# A minibinder against a predicted thioesterase

The starting design is a 75-residue minibinder that sits across a strand edge and a neighbouring helix of its target, a predicted thioesterase from Gammaproteobacteria.

Target sequence: MSHVNECPIRVYIEDTDAGGIVFYANYLRFMERGRTEWLRDLNLQQGELLAQGVQLVVSRLECRYLRPAMLDDPLVVETSVTACQRTRITFTQRVLKDGECLCEGQVHVACISADTQRPMRLPDHFQAAVAPSA

Starting design: RPGEPTLTVIARNGISDSRLLDILERREVADRIQRALRERRPVSLVIDAGRLRSERALAAALADPDGALRVVERR

The two are predicted to dock like this:
Amino acid sequence: MSHVNECPIRVYIEDTDAGGIVFYANYLRFMERGRTEWLRDLNLQQGELLAQGVQLVVSRLECRYLRPAMLDDPLVVETSVTACQRTRITFTQRVLKDGECLCEGQVHVACISADTQRPMRLPDHFQAAVAPSA
Amino acid sequence: RPGEPTLTVIARNGISDSRLLDILERREVADRIQRALRERRPVSLVIDAGRLRSERALAAALADPDGALRVVERR
């Protein structure tokens, strides 16, 4: 029904703080890569959207940090779309280590015109591709 | 979730992922979340990038009396 992307991430030393755990903001970087790859799986490239004057921005993000990731951890970012509306996509994402959830997020992404910075509708082909099966 | 700390970041009218990361480098937010992670205590981050249209609304959001750490993005 819903497409799921699994994006592998290796934790490098640059991702960690002085105490050896991943800096919390980098989970958001990992999740952004997951959303990018989720869209790419559907032949939707954000660079092409931007060239068409369409920009995706975060309107709201809820992220729950459960356990730390460590240097050298092999992680998977699991990404799916759980809702799609005219101007908004809701991604549900988890950062997993060996199947165990370290961080979970719900990310609301809005579509804006790159030129005017005002809300706009998702292009029709985009909405058709990303909408979960109704 | 009862008892679980929640830090809220407020930004204007949507935010690109790259600009979000700039806001999240603030030490007051980082110190609280990193401490919770190190101690294996769940903590939530909420980023609300809507609806602030004025300097007055921005000032009110920064003065939130609920004790949650709030960060406001500027362009």
């Amino acid at each position: 029904m819903s497409h799921v992307n699994e994006c592998p991430i290796r934790v490098y030393i640059e991702d960690t703080d002085a105490g050896g755990i991943v800096f919390y903001a980098n989970y958001l970087r990992f999740m952004e890569r997951g959303r990018t790859e989720w869209l790419r799986d559907l032949n939707l490239q954000q660079g092409e959207l931007l060239a068409q004057g369409v920009q995706l921005v975060v309107s709201r993000l809820e992220c729950r940090y459960l356990r730390p990731a460590m240097l050298d951890d092999p992680l998977v970012v699991e990404t799916s779309v759980t809702a799609c509306q005219r101007t908004r996509i809701t991604f549900t994402q988890r950062v997993l280590k060996d199947g165990e959830c370290l961080c979970e997020g719900q990310v609301h992404v809005a579509c804006i015109s790159a030129d005017t910075q005002r809300p706009m509708r998702l292009p029709d082909h985009f909405q058709a591709a990303v909408a979960p099966s109704a | 979730r009862p008892g679980e700390p929640t830090l809220t970041v407020i930004a204007r009218n949507g935010i690109s992922d790259s600009r979000l990361l700039d806001i999240l480098e603030r030490r007051e937010v980082a110190d609280r979340i990193q401490r919770a992670l190190r101690e294996r205590r769940p903590v939530s981050l909420v980023i609300d990038a809507g609806r602030l249209r004025s300097e007055r609304a921005l000032a009110a959001a920064l003065a939130d009396p609920d004790g949650a750490l709030r960060v406001v993005e500027r362009r």

Binder V43, L45, I47 and A49, in and just after strand 2, form backbone hydrogen bonds with target Y65, C63, L61 and S59, respectively. Binder I15 adds one to target V58. The binder's helix 1 lies against target A25, L28 and R29, while helix 2 covers the aromatic target residues F23, Y24 and Y65.

All structures and binding outcomes here are computed predictions, with no measured affinities behind them. Substitutions are always in the binder, and each mutant is compared with its parent, the best design up to that point.

## 1. A30→V

A30, in helix 2, rests against target F23 and Y24. Predicted binding is unchanged with valine, and the starting design remains the parent. Valine touches the same rings, so its extra methyl groups seem to fit without adding anything useful.

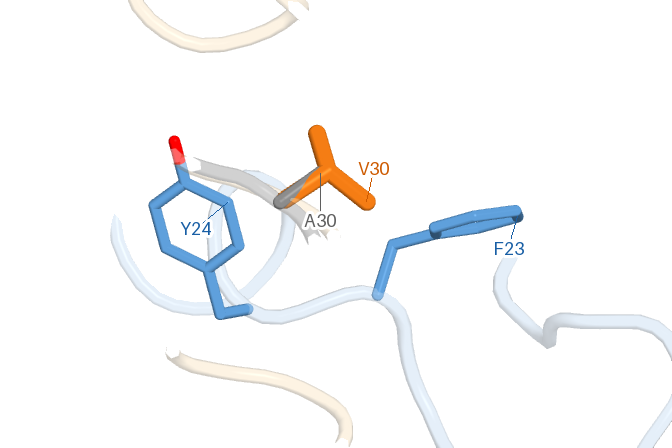
A30→V beside target F23 and Y24, with the old side chain in gray, the new one in orange and target residues in blue. Only one of the repeated predictions is pictured each time, with dashes for its possible hydrogen bonds; the discussion ignores those that don't recur across predictions.

## 2. V29→M

Next door, V29 leans on target Y24. The mutant scores about level with the parent and is set aside. Methionine only grazes the ring, which suggests that close packing from this position matters little.

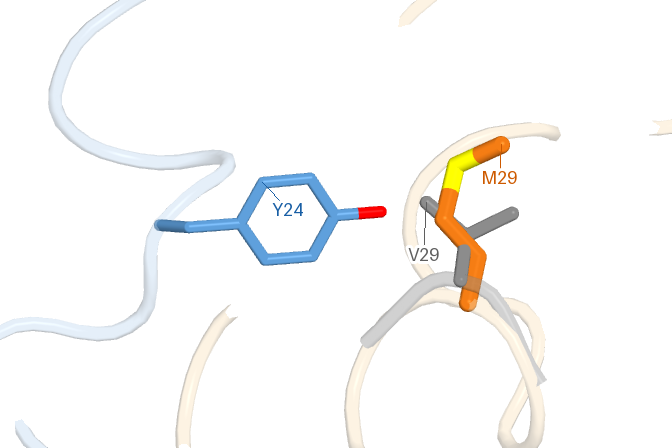
V29→M with target Y24.

## 3. I15→V

Loop residue I15 both packs against target V58 and hydrogen-bonds to its backbone. By the model, this mutant is more likely to bind, and it becomes the parent.

Valine keeps the hydrogen bond but gives up the packing, so the contacts do not explain the gain. Perhaps a smaller side chain that is still β-branched suits the loop in this pose.

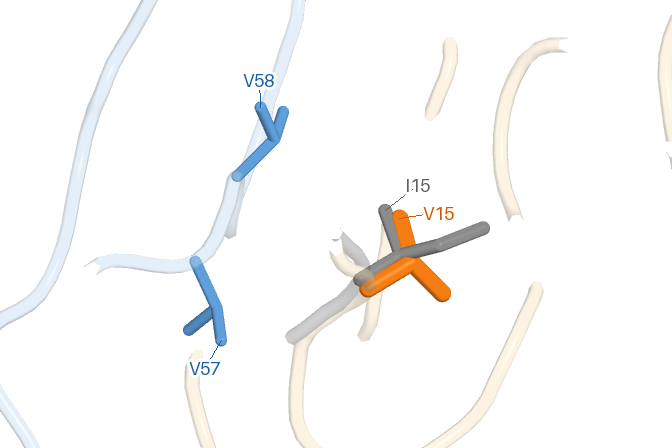
I15→V beside target V57 and V58.

## 4. G14→L + S16→M

In the same loop, G14 skims target V57 and V58, and S16 skims target V57. Predicted binding stays about the same, so the parent is retained.

Leucine only brushes target V58, and methionine finds no steady partner. The pose shifts, and binder E4 loses its salt bridge to target R64. Hydrophobic side chains generally pay off when buried, and neither appears to be buried against the target.

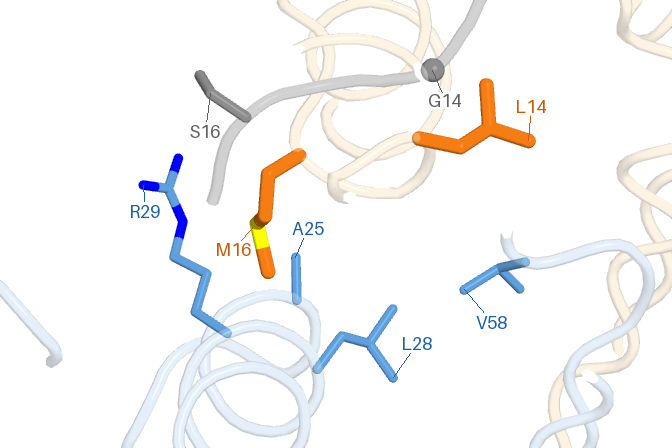
G14→L + S16→M near target A25, L28, R29 and V58, with the old binder laid onto the new pose.

## 5. I33→V

From helix 2, I33 contacts target Y24 and Y65. The mutant scores below the parent, and isoleucine stays.

Valine still reaches both tyrosines, but binder A30 loses its contact with target Y24. Removing a methyl group may loosen the fit of the helix over this aromatic patch in the present pose.

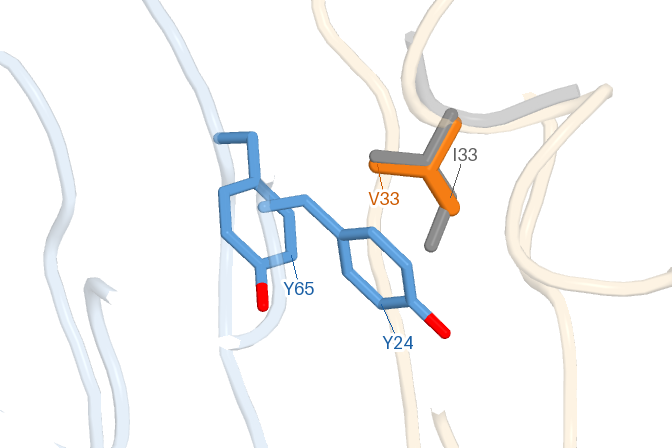
I33→V with target Y24 and Y65.

## 6. G14→S + L24→E

G14 lies at the fringe of target V57 and V58. L24, in helix 1, packs against target Y24 and L28, and its backbone hydrogen-bonds to that tyrosine. The pair leaves predicted binding essentially unchanged and is not carried forward.

Neither new residue holds a steady target contact. The binder shifts, losing the hydrogen bond from its V15 to target V58, while its R1 gains a salt bridge to target E104 and its R40 meets target R67. These gains may offset the losses.

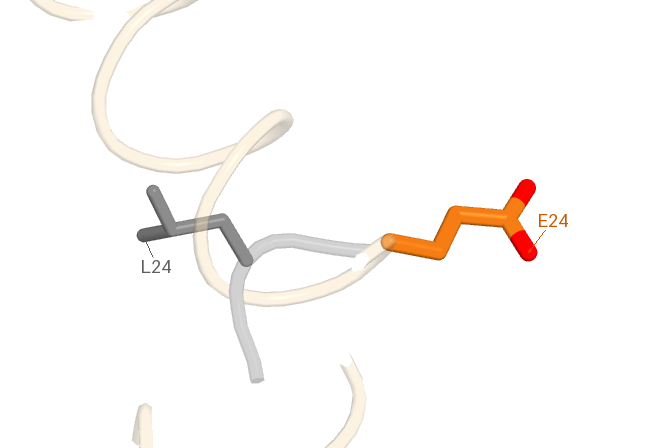
L24→E, with the old binder laid onto the new pose and no target residue near enough to draw.

## 7. S44→Y + I47→W

Both positions are in strand 2. S44 lightly touches target C63 and R64, while I47 meets target L61 through both packing and a backbone hydrogen bond. Predicted binding is sharply reduced, and the parent stands.

The model cannot place this binder with confidence, so there are no new contacts to interpret. The large rings might obstruct strand pairing or disturb the binder's fold, and either substitution could be responsible.

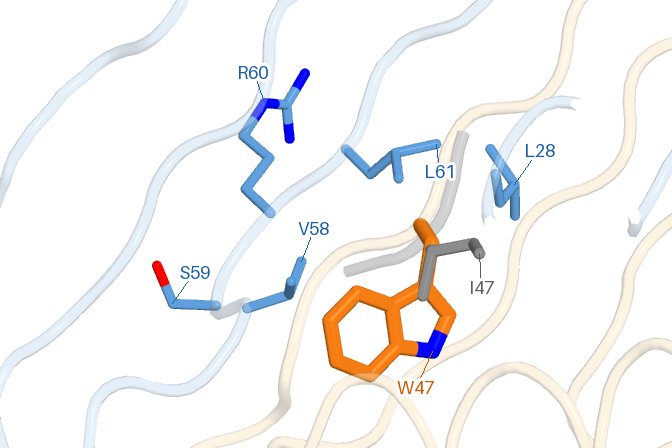
I47→W with target L28, V58, S59, R60 and L61.

## 8. V43→S + S44→L

V43 pairs with the backbone of target Y65 and packs against it, while S44 makes only glancing contact with target C63 and R64. This mutant scores far below the parent and is dropped.

Serine preserves the hydrogen bond but loses the packing. Leucine settles against target R64, which no longer packs with binder E4. The cost could come from removing a nonpolar partner of the tyrosine, from crowding the arginine, or from both.

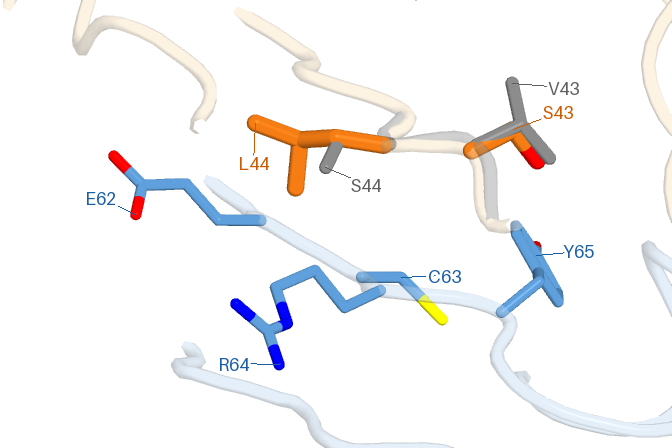
V43→S + S44→L opposite target E62, C63, R64 and Y65.

## 9. L21→K + L52→Y

L21, in helix 1, touches target A25 and R29, and loop residue L52 touches target I112 and P119. The model rates the mutant less likely to bind, so both leucines stay.

Lysine loses target A25 and puts a positive charge beside target R29, while tyrosine has no lasting contact. Charge repulsion and lost hydrophobic packing are both plausible causes, and this pair cannot separate them.

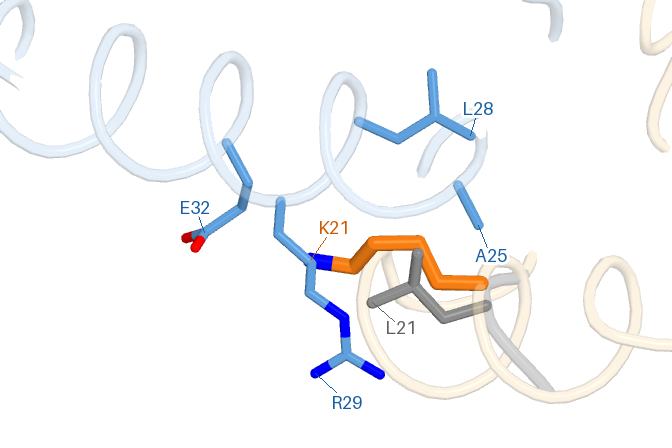
L21→K beside target A25, L28, R29 and E32.

## 10. D48→L + A49→Q

Just beyond strand 2, D48 forms a salt bridge with target R60, and A49 packs against target S59 and pairs with its backbone. Predicted binding is reduced, and neither substitution is kept.

Leucine touches target R60 but cannot balance its charge. Glutamine retains only the backbone bond, and binder L24 loses target L28. The missing salt bridge is a reasonable suspect, although it is not tested alone.

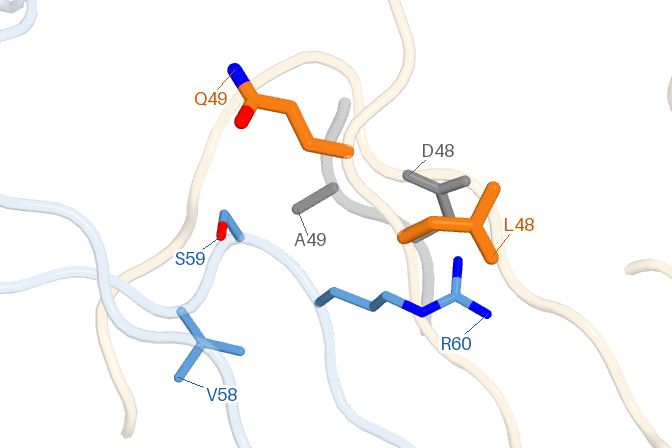
D48→L + A49→Q with target V58, S59 and R60.

## 11. V15→F + S44→W

V15 hydrogen-bonds to the backbone of target V58, and S44 sits just within reach of target C63 and R64. By the model, the mutant is much less likely to bind, and the parent is kept.

Phenylalanine loses the backbone bond. Tryptophan lies against target R64, whose salt bridge to binder E4 disappears. Every mutant with a bulky residue at position 44 has fared much worse, hinting at crowding, but each also carries a second substitution.

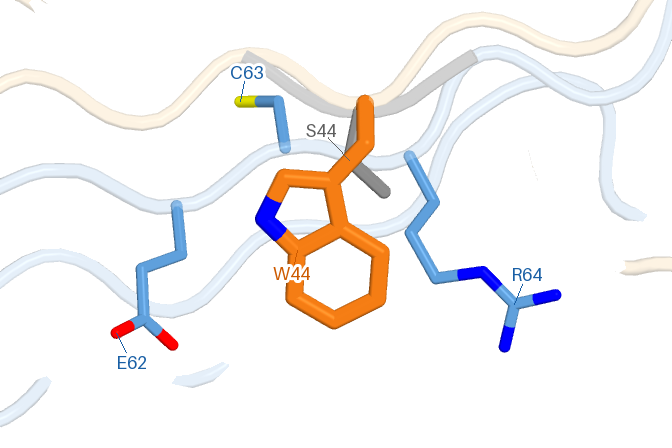
S44→W opposite target E62, C63 and R64.

## 12. V15→I + A49→P

V15 and A49 form backbone hydrogen bonds with target V58 and S59, respectively, and A49 also packs against that serine. Predicted binding is greatly improved, making this mutant the new parent.

Isoleucine keeps the bond to target V58, while proline has no steady target contact. The pose shifts, and the binder's strand 1 takes over the target's strand edge. Binder P5 and L7 now pair with target Y65 and C63, and L7 also packs against target Y24. Binder E4 loses target R64, and binder L24 loses target L28.

Because V15→I restores the original residue, A49→P alone separates this design from the start, which it also far outscores. Proline lacks a backbone NH and fits poorly into paired strands. It probably disfavors the strand 2 arrangement and lets a better one form.

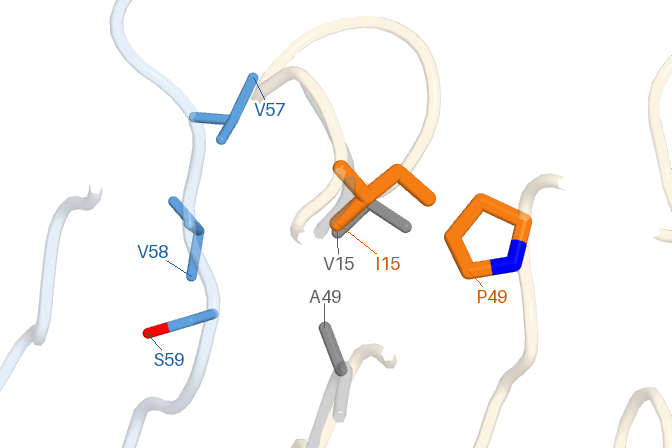
V15→I + A49→P with target V57, V58 and S59.

## 13. G14→I

In the new parent, G14 makes faint contact with target V57, V58 and S59. With isoleucine the design scores far below the parent, so glycine stays.

Isoleucine packs against target V58, but the binder takes a different pose. Leucine and serine were tolerated here in double mutants of the previous parent. The new arrangement may leave less room, or β-branching may be especially awkward for this loop.

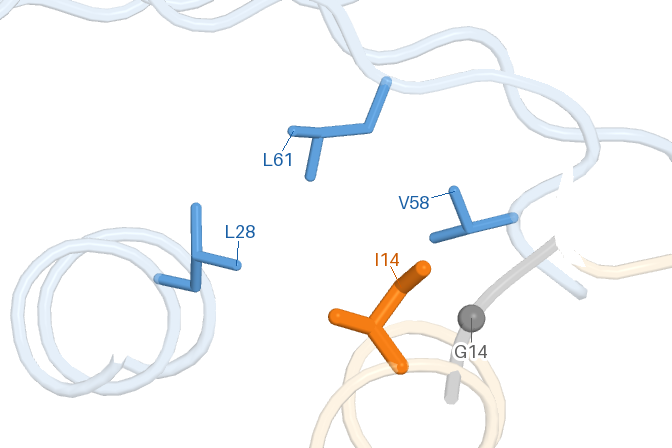
G14→I near target L28, V58 and L61, with the old binder laid onto the new pose.

## 14. T8→K + S16→Y

T8, in strand 1, rests on target E62, and S16 brushes target Q55 and V57. Predicted binding falls steeply, and the pair is discarded.

The binder adopts another pose, in which tyrosine merely grazes target V57 and V58. Lysine has no stable contact, although its charge might have attracted target E62. Losing a strand-favoring threonine may weaken the pairing, or the tyrosine may upset the loop.

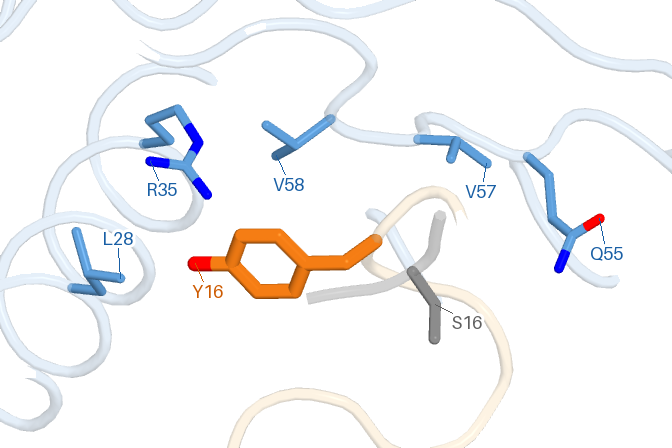
S16→Y with target L28, R35, Q55, V57 and V58.

## 15. I33→V

I33 now packs only against target Y24. Predicted binding is about unchanged with valine, and the parent is retained.

Valine keeps that contact, and binder E4 regains a salt bridge to target R64. The same substitution was unfavorable in mutant 5, where the residue also reached target Y65. The value of a methyl group appears to depend on the pose.

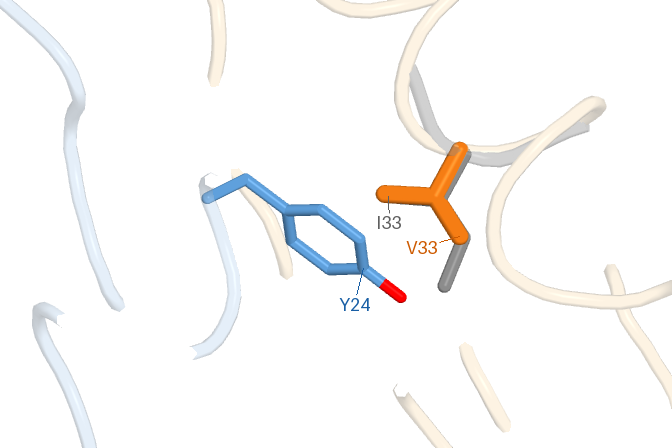
I33→V beside target Y24.

## 16. I15→A

I15 holds target V58 through a backbone hydrogen bond. The alanine mutant is far less likely to bind, by the model, and is not kept.

Alanine makes no steady contact, and the pose is different. It has the same backbone groups as isoleucine, so the larger side chain probably helps position the loop. A medium, β-branched residue would fit the pattern: valine and isoleucine both serve, whereas designs with alanine or phenylalanine fare poorly.

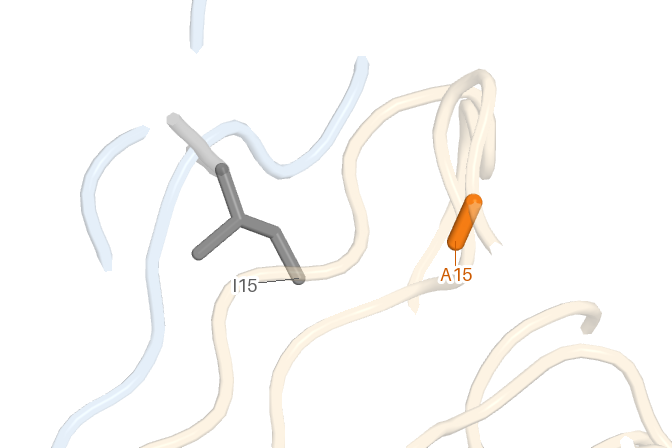
I15→A, with the old binder laid onto the new pose and no target residue close enough to show.

## 17. L7→F

L7, in strand 1, pairs with the backbone of target C63 and packs against target Y24. Predicted binding is greatly reduced, so leucine stays.

Phenylalanine loses both interactions and only skims target L28, L61 and E62. The pose shifts, and binder T8 comes away from target E62. The rigid ring probably cannot fit where leucine does without displacing the strand.

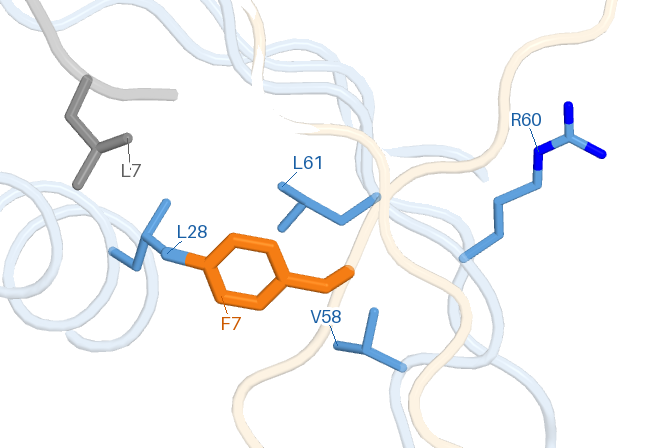
L7→F near target L28, V58, R60 and L61, with the old binder laid onto the new pose.

## What the target wants from a binder

The best design overall is mutant 12, whose only net substitution is A49→P.

Final design: RPGEPTLTVIARNGISDSRLLDILERREVADRIQRALRERRPVSLVIDPGRLRSERALAAALADPDGALRVVERR

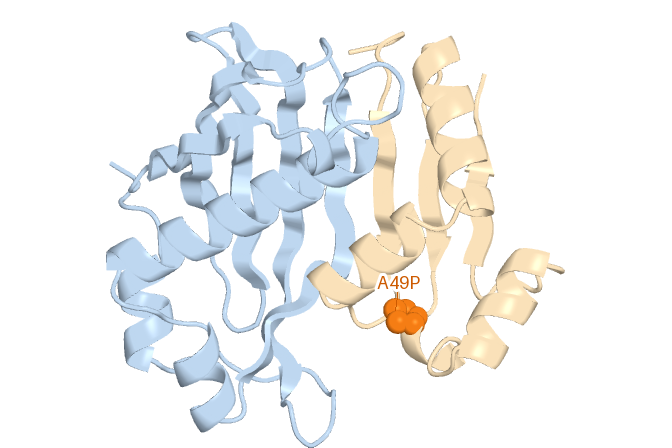
The whole final complex, with the target in pale blue, the binder in pale orange and the side chain introduced by A49→P as orange spheres.

The predictions favor a binder that pairs a strand with the target's exposed edge. In the confidently modelled final interface, binder P5, L7, V9, A11 and I15 form backbone hydrogen bonds with target Y65, C63, L61, S59 and V58, respectively. Between them, the β-branched binder residues T6, T8 and I10 lie against target R64, E62 and R60. Proline at binder position 49 appears to promote this arrangement without a steady contact of its own.

Beside the strand, the favored contacts are largely nonpolar. Binder L7, L24, I33 and L37 surround target Y24, binder A30 and Q34 meet target F23, and binder L21 covers target A25 and R29. Acidic binder residues D17 and E25 form salt bridges with target R35 and R29, though neither is tested by substitution.

For this pose, the predictions favor leucine at binder position 7, glycine at 14 and a medium, β-branched residue at 15, with either isoleucine or valine at 33. They disfavor phenylalanine at 7, isoleucine at 14 and alanine at 15. Double mutants add less certain warnings against lysine at 8 or tyrosine at 16 and, in the earlier pose, against bulky residues along the pairing strand, a positive charge beside target R29 and loss of the salt bridge to target R60.